Engineer: The target is the Chloroflexota UPF0102 protein DRI65_14145: MKTNKEVGRWGEEIAAAYLKRKGYSIVDRNFYTPVGEIDLIAFQEVNEEGILVFVEVKTRTSEKYGFPEEAVTRKKWDHMLKAIDRYLQDQPEYGDAWQVDVVAIQRLSVSKPPDIEHFENVVMNYDRE

The starting design is a 63-residue minibinder: SELEDKILRLLKVLYGDERGERIFREIMEAIKENPDRTAEVEVLPGVIQRFPVRSKGLVIILN

Predicted complex (target, then binder):
Amino acid sequence: MKTNKEVGRWGEEIAAAYLKRKGYSIVDRNFYTPVGEIDLIAFQEVNEEGILVFVEVKTRTSEKYGFPEEAVTRKKWDHMLKAIDRYLQDQPEYGDAWQVDVVAIQRLSVSKPPDIEHFENVVMNYDRE
Amino acid sequence: SELEDKILRLLKVLYGDERGERIFREIMEAIKENPDRTAEVEVLPGVIQRFPVRSKGLVIILN
Repeated sequence: MKTNKEVGRWGEEIAAAYLKRKGYSIVDRNFYTPVGEIDLIAFQEVNEEGILVFVEVKTRTSEKYGFPEEAVTRKKWDHMLKAIDRYLQDQPEYGDAWQVDVVAIQRLSVSKPPDIEHFENVVMNYDRE
Repeated sequence: SELEDKILRLLKVLYGDERGERIFREIMEAIKENPDRTAEVEVLPGVIQRFPVRSKGLVIILN
């Protein structure tokens, strides 16, 4: 039986390999700050224009799905946005273009490749007045 | 539509199959007469989240 940590690492490895096959460069993994973390950071370059892609990896097995963490979800995304801001400050050479993606990894059978679904540009910060 | 199906799948990924389906139904109902408006959905007891629905698709604003 795999632990949640082991499933998370497996999912991140699958997501990274998927993104590489799609032409992304993986520029960082598990970027941590005191207030938030980012699972994967990828870069996609098209016609000399690049975009940083901050990736949340969600892993689902047949035994577990849909955490009751939706109350924490707002804090998670807020924390992720703070970590993104820190990363951009640290790496100004990437420019201003960035987005947040979700990569979902689902294994229905150990004898088959996992299902991978990529949701591009799915999160924006709520702008409070 | 393909976009709506993808939105449903994303909501299931983020909130689980049953809750994601409920949230999807509430979003679609809320925009039935006003497709470019933000839906507000109680995703957990006492937790309201806003989902702006745009012509290009759903952009999830997490509180």

Where do they meet?

Analyst: The binder's first helix lies against target Val102, Ala104 and Phe119, while its third strand and tail reach target Met124, Trp77 and Arg74. All structures and binding effects here are computed, and would need confirming by experiment. Each variant alters the best binder so far, the parent.

Engineer: Binder Val13, in helix 1, touches target Lys58, Ala104 and Phe119; binder Asp17, in helix 2, forms a salt bridge with target Arg60. Tell me if Val13Lys with Asp17Tyr compromises binding.

Analyst: Yes, predicted binding suffers severely, and no reliable pose emerges. Lysine may fit poorly among hydrophobic groups beside target Lys58, and tyrosine cannot keep the salt bridge.

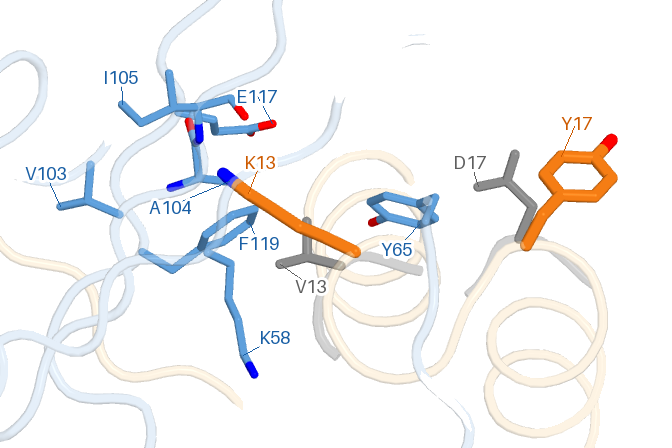
Val13Lys and Asp17Tyr overlaid on the parent's pose, with old side chains gray, new ones orange, and target residues including Lys58, Ala104 and Phe119 blue. These views use one predicted model apiece and draw its polar contacts as dashes; the text counts only contacts that most of the models share.

Engineer: Binder Tyr15, in helix 1, has no stable target contact. Is it correct that Tyr15Phe outperforms the parent?

Analyst: No, predicted performance is on par. Phenylalanine finds no partner either, though binder Leu62 gains target Leu81. The hydroxyl seems dispensable, and the parent stays.

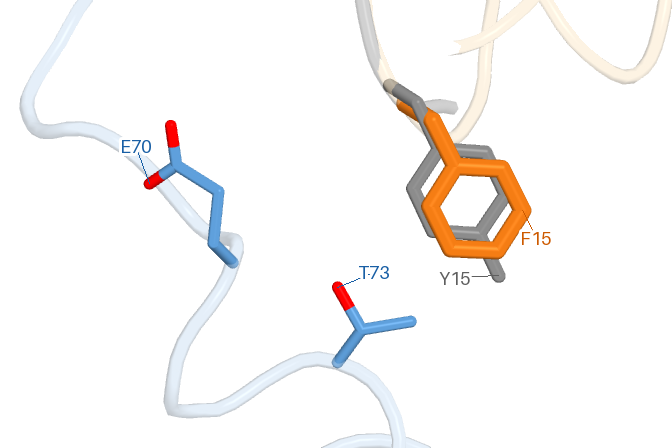
Tyr15Phe with target Glu70 and Thr73.

Engineer: Binder Leu10, in helix 1, nestles against target Val102, Phe119 and Val122. The binder's strand 3 Ile60 grazes target Val122 through Met124, and its terminal Asn63 touches target Arg74. How does combining Leu10Gly, Ile60Thr and Asn63Tyr compare?

Analyst: It falls short of the parent in predicted affinity, with no dependable pose. Glycine probably removes hydrophobic packing and loosens the helix, but its effect is not isolated.

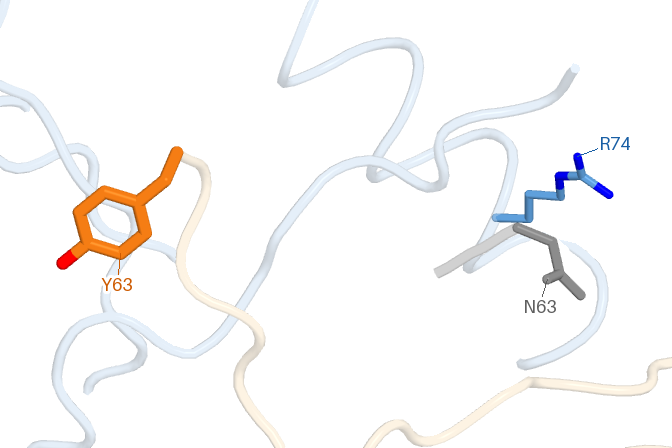
Asn63Tyr overlaid on the parent's pose, with target Arg74.

Engineer: Binder Lys12, in helix 1, lacks a lasting contact. Is Lys12Arg tighter or looser?

Analyst: Neither; modelled affinity roughly matches the parent, which stays. Arginine keeps the charge and only brushes target Phe67, while binder Leu62 gains target Leu81.

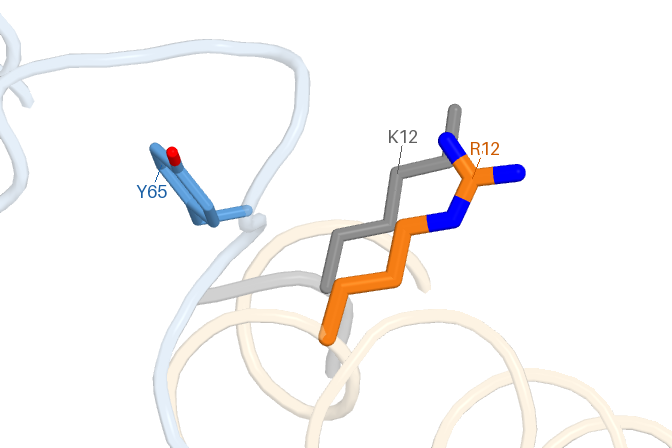
Lys12Arg with target Tyr65.

Engineer: How should Leu10Trp alone rank, given that leucine's contacts with target Val102, Phe119 and Val122?

Analyst: Far below the parent in predicted binding, with no convincing placement. Tryptophan is probably too bulky for this hydrophobic patch.

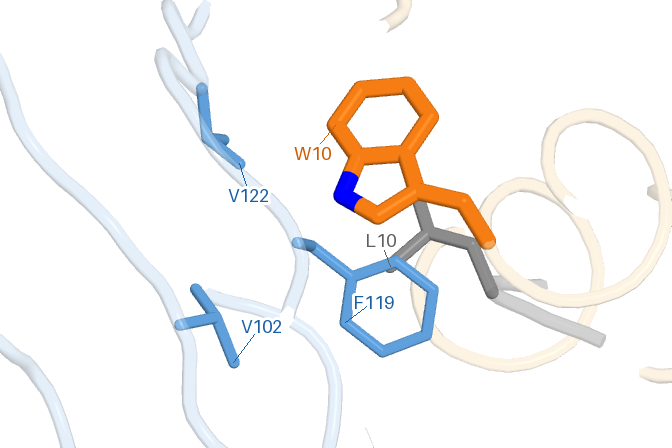
Leu10Trp with target Val102, Phe119 and Val122.

Engineer: Binder Val47, in strand 2, has no consistent target partner. Is Val47Asp going to bind worse?

Analyst: No, it is predicted to bind better, and becomes the parent. Aspartate rests against target Arg74 and hydrogen-bonds to its backbone, which a valine side chain cannot do; that likely explains the gain. Binder Ile60 also gains target Trp77, while binder Leu44 loses target Ala71.

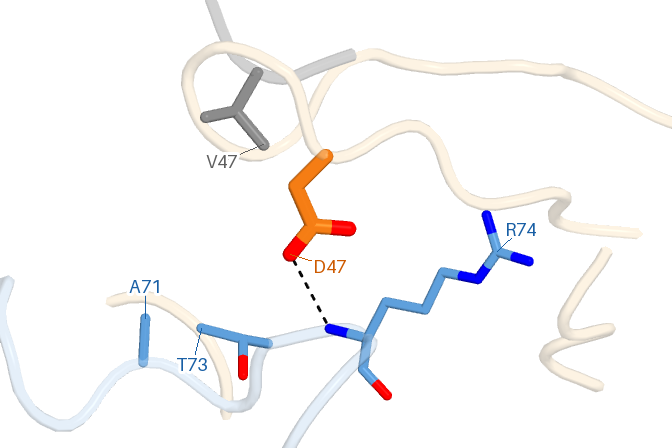
Val47Asp with target Ala71, Thr73 and Arg74.

Engineer: In strand 3, binder Val59 touches target Met124, and binder Ile60 touches target Trp77 and pairs backbones with target Val122. Binder Asn63 grazes target Arg74 and Asp127. Tell me if Val59Ile, Ile60Thr and Asn63Asp together compromise binding.

Analyst: They don't; they strengthen predicted binding and are carried forward. The pose shifts: binder Gln49 gains target Arg74, and binder Leu62 loses target Trp77. The threonine only skims target Glu120 and Asn121, and the other new residues hold no steady contact, so the cause is unclear.

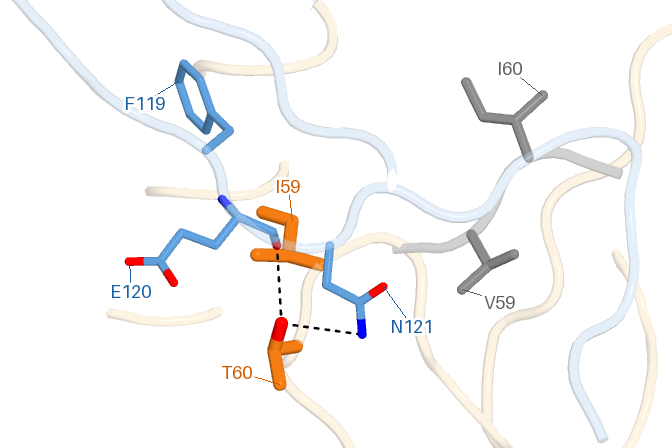
Ile60Thr and Val59Ile, the old binder overlaid on the new pose, with target Phe119, Glu120 and Asn121.

Engineer: Binder Leu10 still occupies its hydrophobic patch. Binder Leu14, in helix 1, and Arg50, in strand 2, make backbone hydrogen bonds with target Val72 and Asn125 respectively. Does combining Leu10Phe, Leu14Phe and Arg50Phe outperform the parent?

Analyst: No, it is predicted to underperform badly, with no trustworthy pose. The aromatic rings may crowd the interface, though none can be blamed individually.

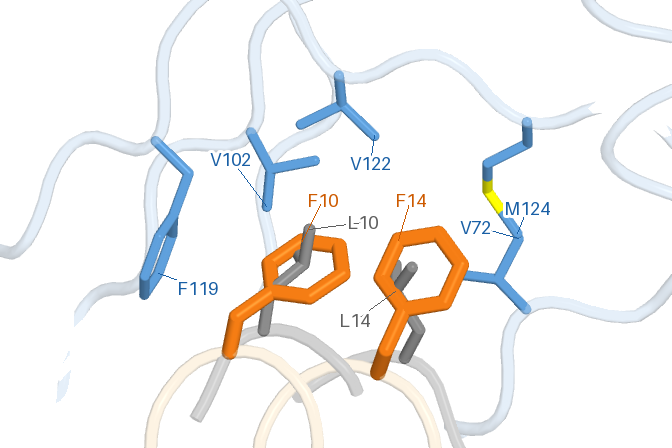
Leu14Phe and Leu10Phe with target Val72, Val102, Phe119 and Val122.

Engineer: Binder Phe24, in helix 2, has no stable target contact; binder Pro52, in strand 2, touches target Val123. How does Phe24His with Pro52Lys compare?

Analyst: It far outperforms the parent in predicted affinity and replaces it. Neither new residue holds the target, and binder Leu10 loses target Val102. However, binder Arg54 and Thr60 gain hydrogen bonds to the backbones of target Asn121 and Met124 respectively, and binder Ile59 meets target Met124. Removing proline may let the strands settle better, although the histidine could also contribute.

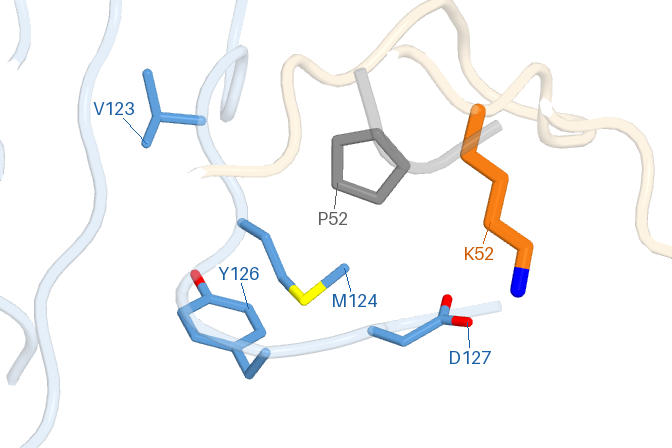
Pro52Lys with target Val123, Met124, Tyr126 and Asp127.

Engineer: Binder Asp17 now touches target Lys64 and bonds backbone to backbone with target Tyr65. Binder Ile59 lies along target Val122 through Met124. Is Asp17His with Ile59Asn tighter or looser?

Analyst: Neither; computed affinity is similar, so the parent stays. Histidine loses the contacts, while asparagine keeps target Met124 and bonds to the backbone of target Asn121 in place of binder Arg54. Gains and losses here and elsewhere may cancel.

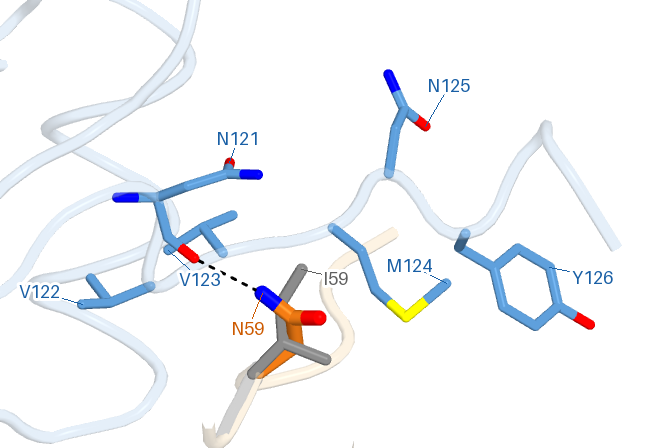
Ile59Asn with target Asn121 through Tyr126.

Engineer: Binder Lys12 grazes target Tyr65, and binder Ile61, in strand 3, grazes target Met124. How should Lys12Glu with Ile61Trp rank?

Analyst: Far below the parent in modelled binding. Glutamate still grazes target Tyr65. Tryptophan gains target Trp77 and a backbone bond with target Val122, but binder Ile59 and Leu62 lose target Val123. The large ring may displace the strand, though the charge reversal could matter too.

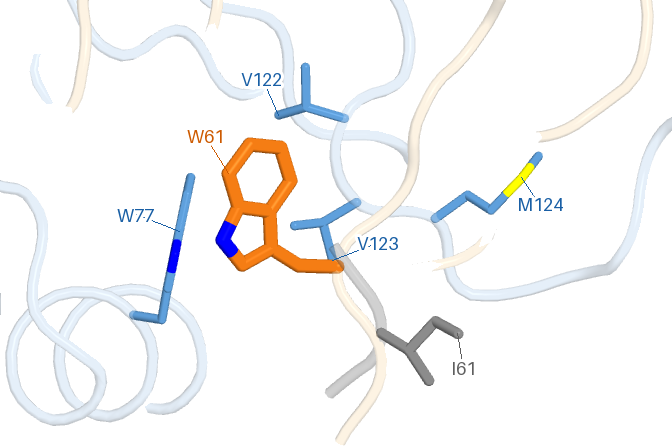
Ile61Trp with target Trp77 and Val122 through Met124.

Engineer: Binder Arg9, in helix 1, forms a salt bridge with target Glu117 and touches target Phe119. Binder Leu58, in strand 3, skims target Asn121 and Val122. Is Arg9Met with Leu58Arg going to bind worse?

Analyst: Yes, far worse by prediction. Methionine touches target Tyr65 and Phe119 but forfeits the salt bridge, and the new arginine approaches the positive target Arg128. Lost attraction and added repulsion are both plausible causes.

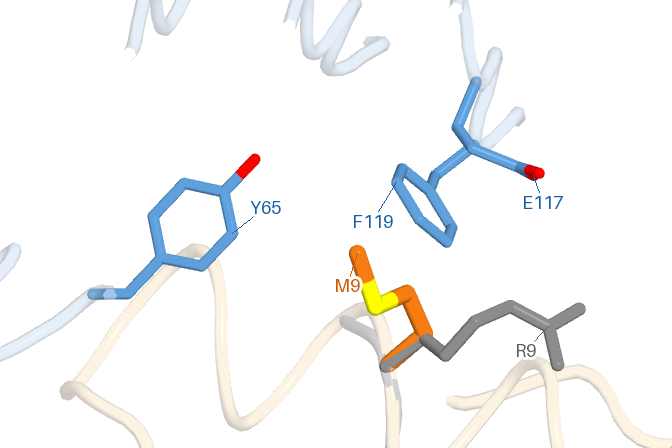
Arg9Met with target Tyr65, Glu117 and Phe119.

Engineer: Binder Asp17 and strand 2's Arg54 bond to the backbones of target Tyr65 and Asn121 respectively. Tell me if Asp17Phe with Arg54Ala compromises binding.

Analyst: Yes, predicted binding drops sharply. Phenylalanine leans on target Tyr65, but both bonds vanish, and binder Ile59 loses target Val122 through Met124. Asp17His with Ile59Asn tolerated losing those bonds, so the uncompensated loss along strand 3 may matter more.

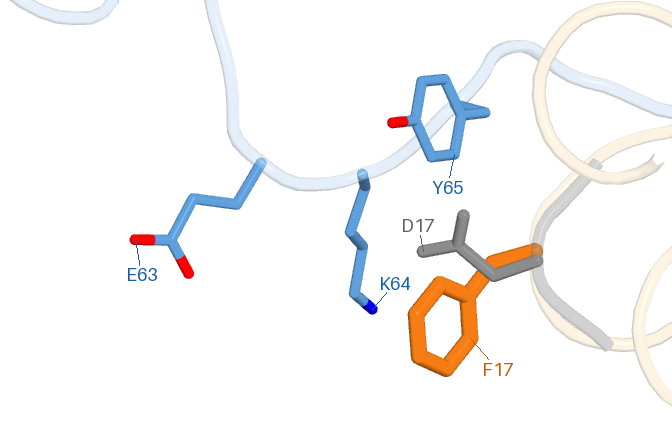
Asp17Phe with target Glu63, Lys64 and Tyr65.

Engineer: Binder Lys6, in helix 1, touches target Phe119. The binder's loop Gly16 grazes target Tyr65 and Gly66, and its Asp17 holds target Lys64 and Tyr65. Is it correct that combining Lys6Leu, Gly16Glu and Asp17Tyr outperforms the parent?

Analyst: No, predicted binding is far weaker, and the pose is uncertain. Replacing flexible glycine may strain the turn between helices, but any of the three could be responsible.

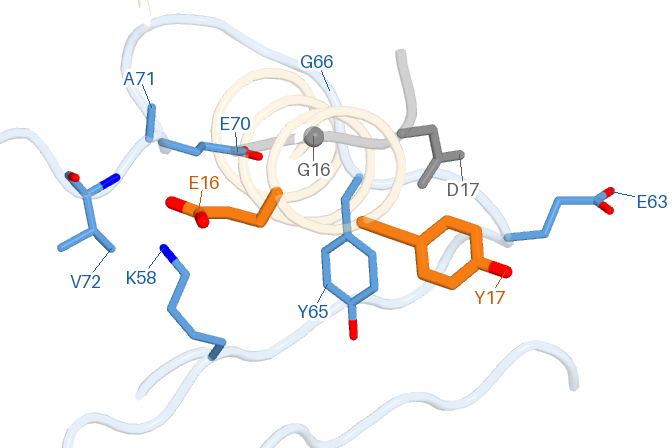
Asp17Tyr and Gly16Glu overlaid on the parent's pose, with target Tyr65, Gly66 and Glu70.

Engineer: In the tail, binder Leu62 contacts target Arg74, Trp77, Leu81 and Val123, and binder Asp63 forms a salt bridge with that arginine. How does Leu62Lys with Asp63Trp compare?

Analyst: It falls short of the parent in computed affinity. Lysine keeps only target Leu81, and tryptophan finds no stable partner. New hydrogen bonds from binder Ile48 and Gln49 apparently cannot repay the lost packing and charge pairing.

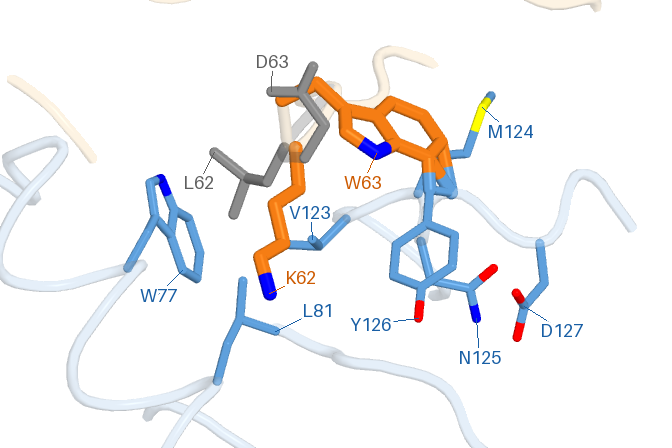
Leu62Lys and Asp63Trp with target Trp77, Leu81 and Val123.

Engineer: Binder Val13 touches target Lys58, Tyr65 and Ala104, while binder Leu58 skims target Asn121 and Val122. Is Val13Leu with Leu58Met tighter or looser?

Analyst: Looser, by prediction. Methionine keeps the same light contacts, but leucine loses target Tyr65; binder Arg9 and Asp47 lose packing against target Phe119 and Arg74 respectively. The longer leucine may nudge the helix, though its effect is not isolated.

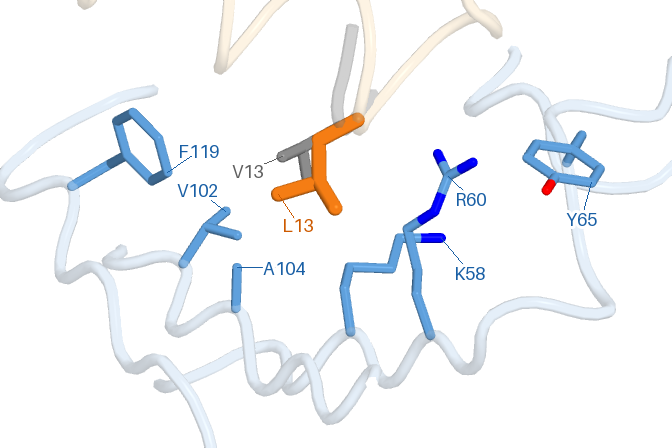
Val13Leu with target Lys58, Tyr65 and Ala104.

Engineer: Which design is best overall?

Analyst: The one carrying Phe24His, Val47Asp, Pro52Lys, Val59Ile, Ile60Thr and Asn63Asp. It has a confidently modelled interface and is predicted to bind far better than the start: SELEDKILRLLKVLYGDERGERIHREIMEAIKENPDRTAEVEVLPGDIQRFKVRSKGLITILD

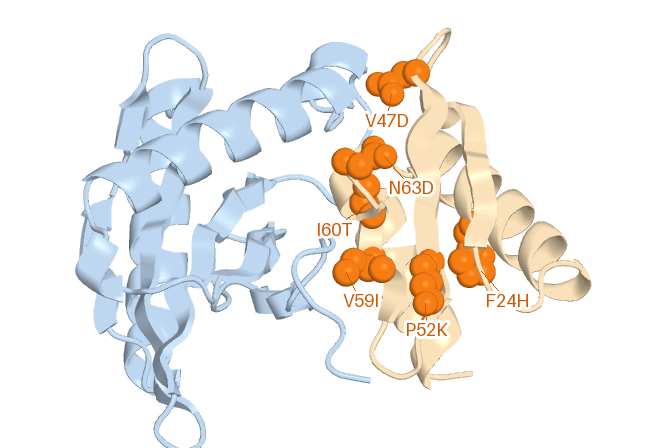
The final complex, with the target pale blue, the binder pale orange and substituted side chains as orange spheres.

Engineer: What does this target want from a binder?

Analyst: The predictions favor modestly sized hydrophobic side chains on helix 1: binder Leu10 against target Phe119 and Val122, binder Val13 against target Ala104 and Tyr65, and binder Leu14 against target Val72 and Trp77. In the tail, binder Leu62 covers target Trp77 and Leu81.

Around these, they favor complementary charges, with binder Arg9 beside target Glu117, and binder Asp47 and Asp63 beside target Arg74. They also favor hydrogen bonds to the target's backbone, from binder Arg54 to target Asn121 and from binder Thr60's main chain to target Val122 and Met124. Of the retained substitutions, only Val47Asp shows its benefit alone.

They disfavor tryptophan at binder position 10. Less certainly, because those substitutions come in groups, they disfavor burying charge, breaking salt bridges, placing arginine near target Arg128, and adding bulk that disturbs helix 1 or strand 3.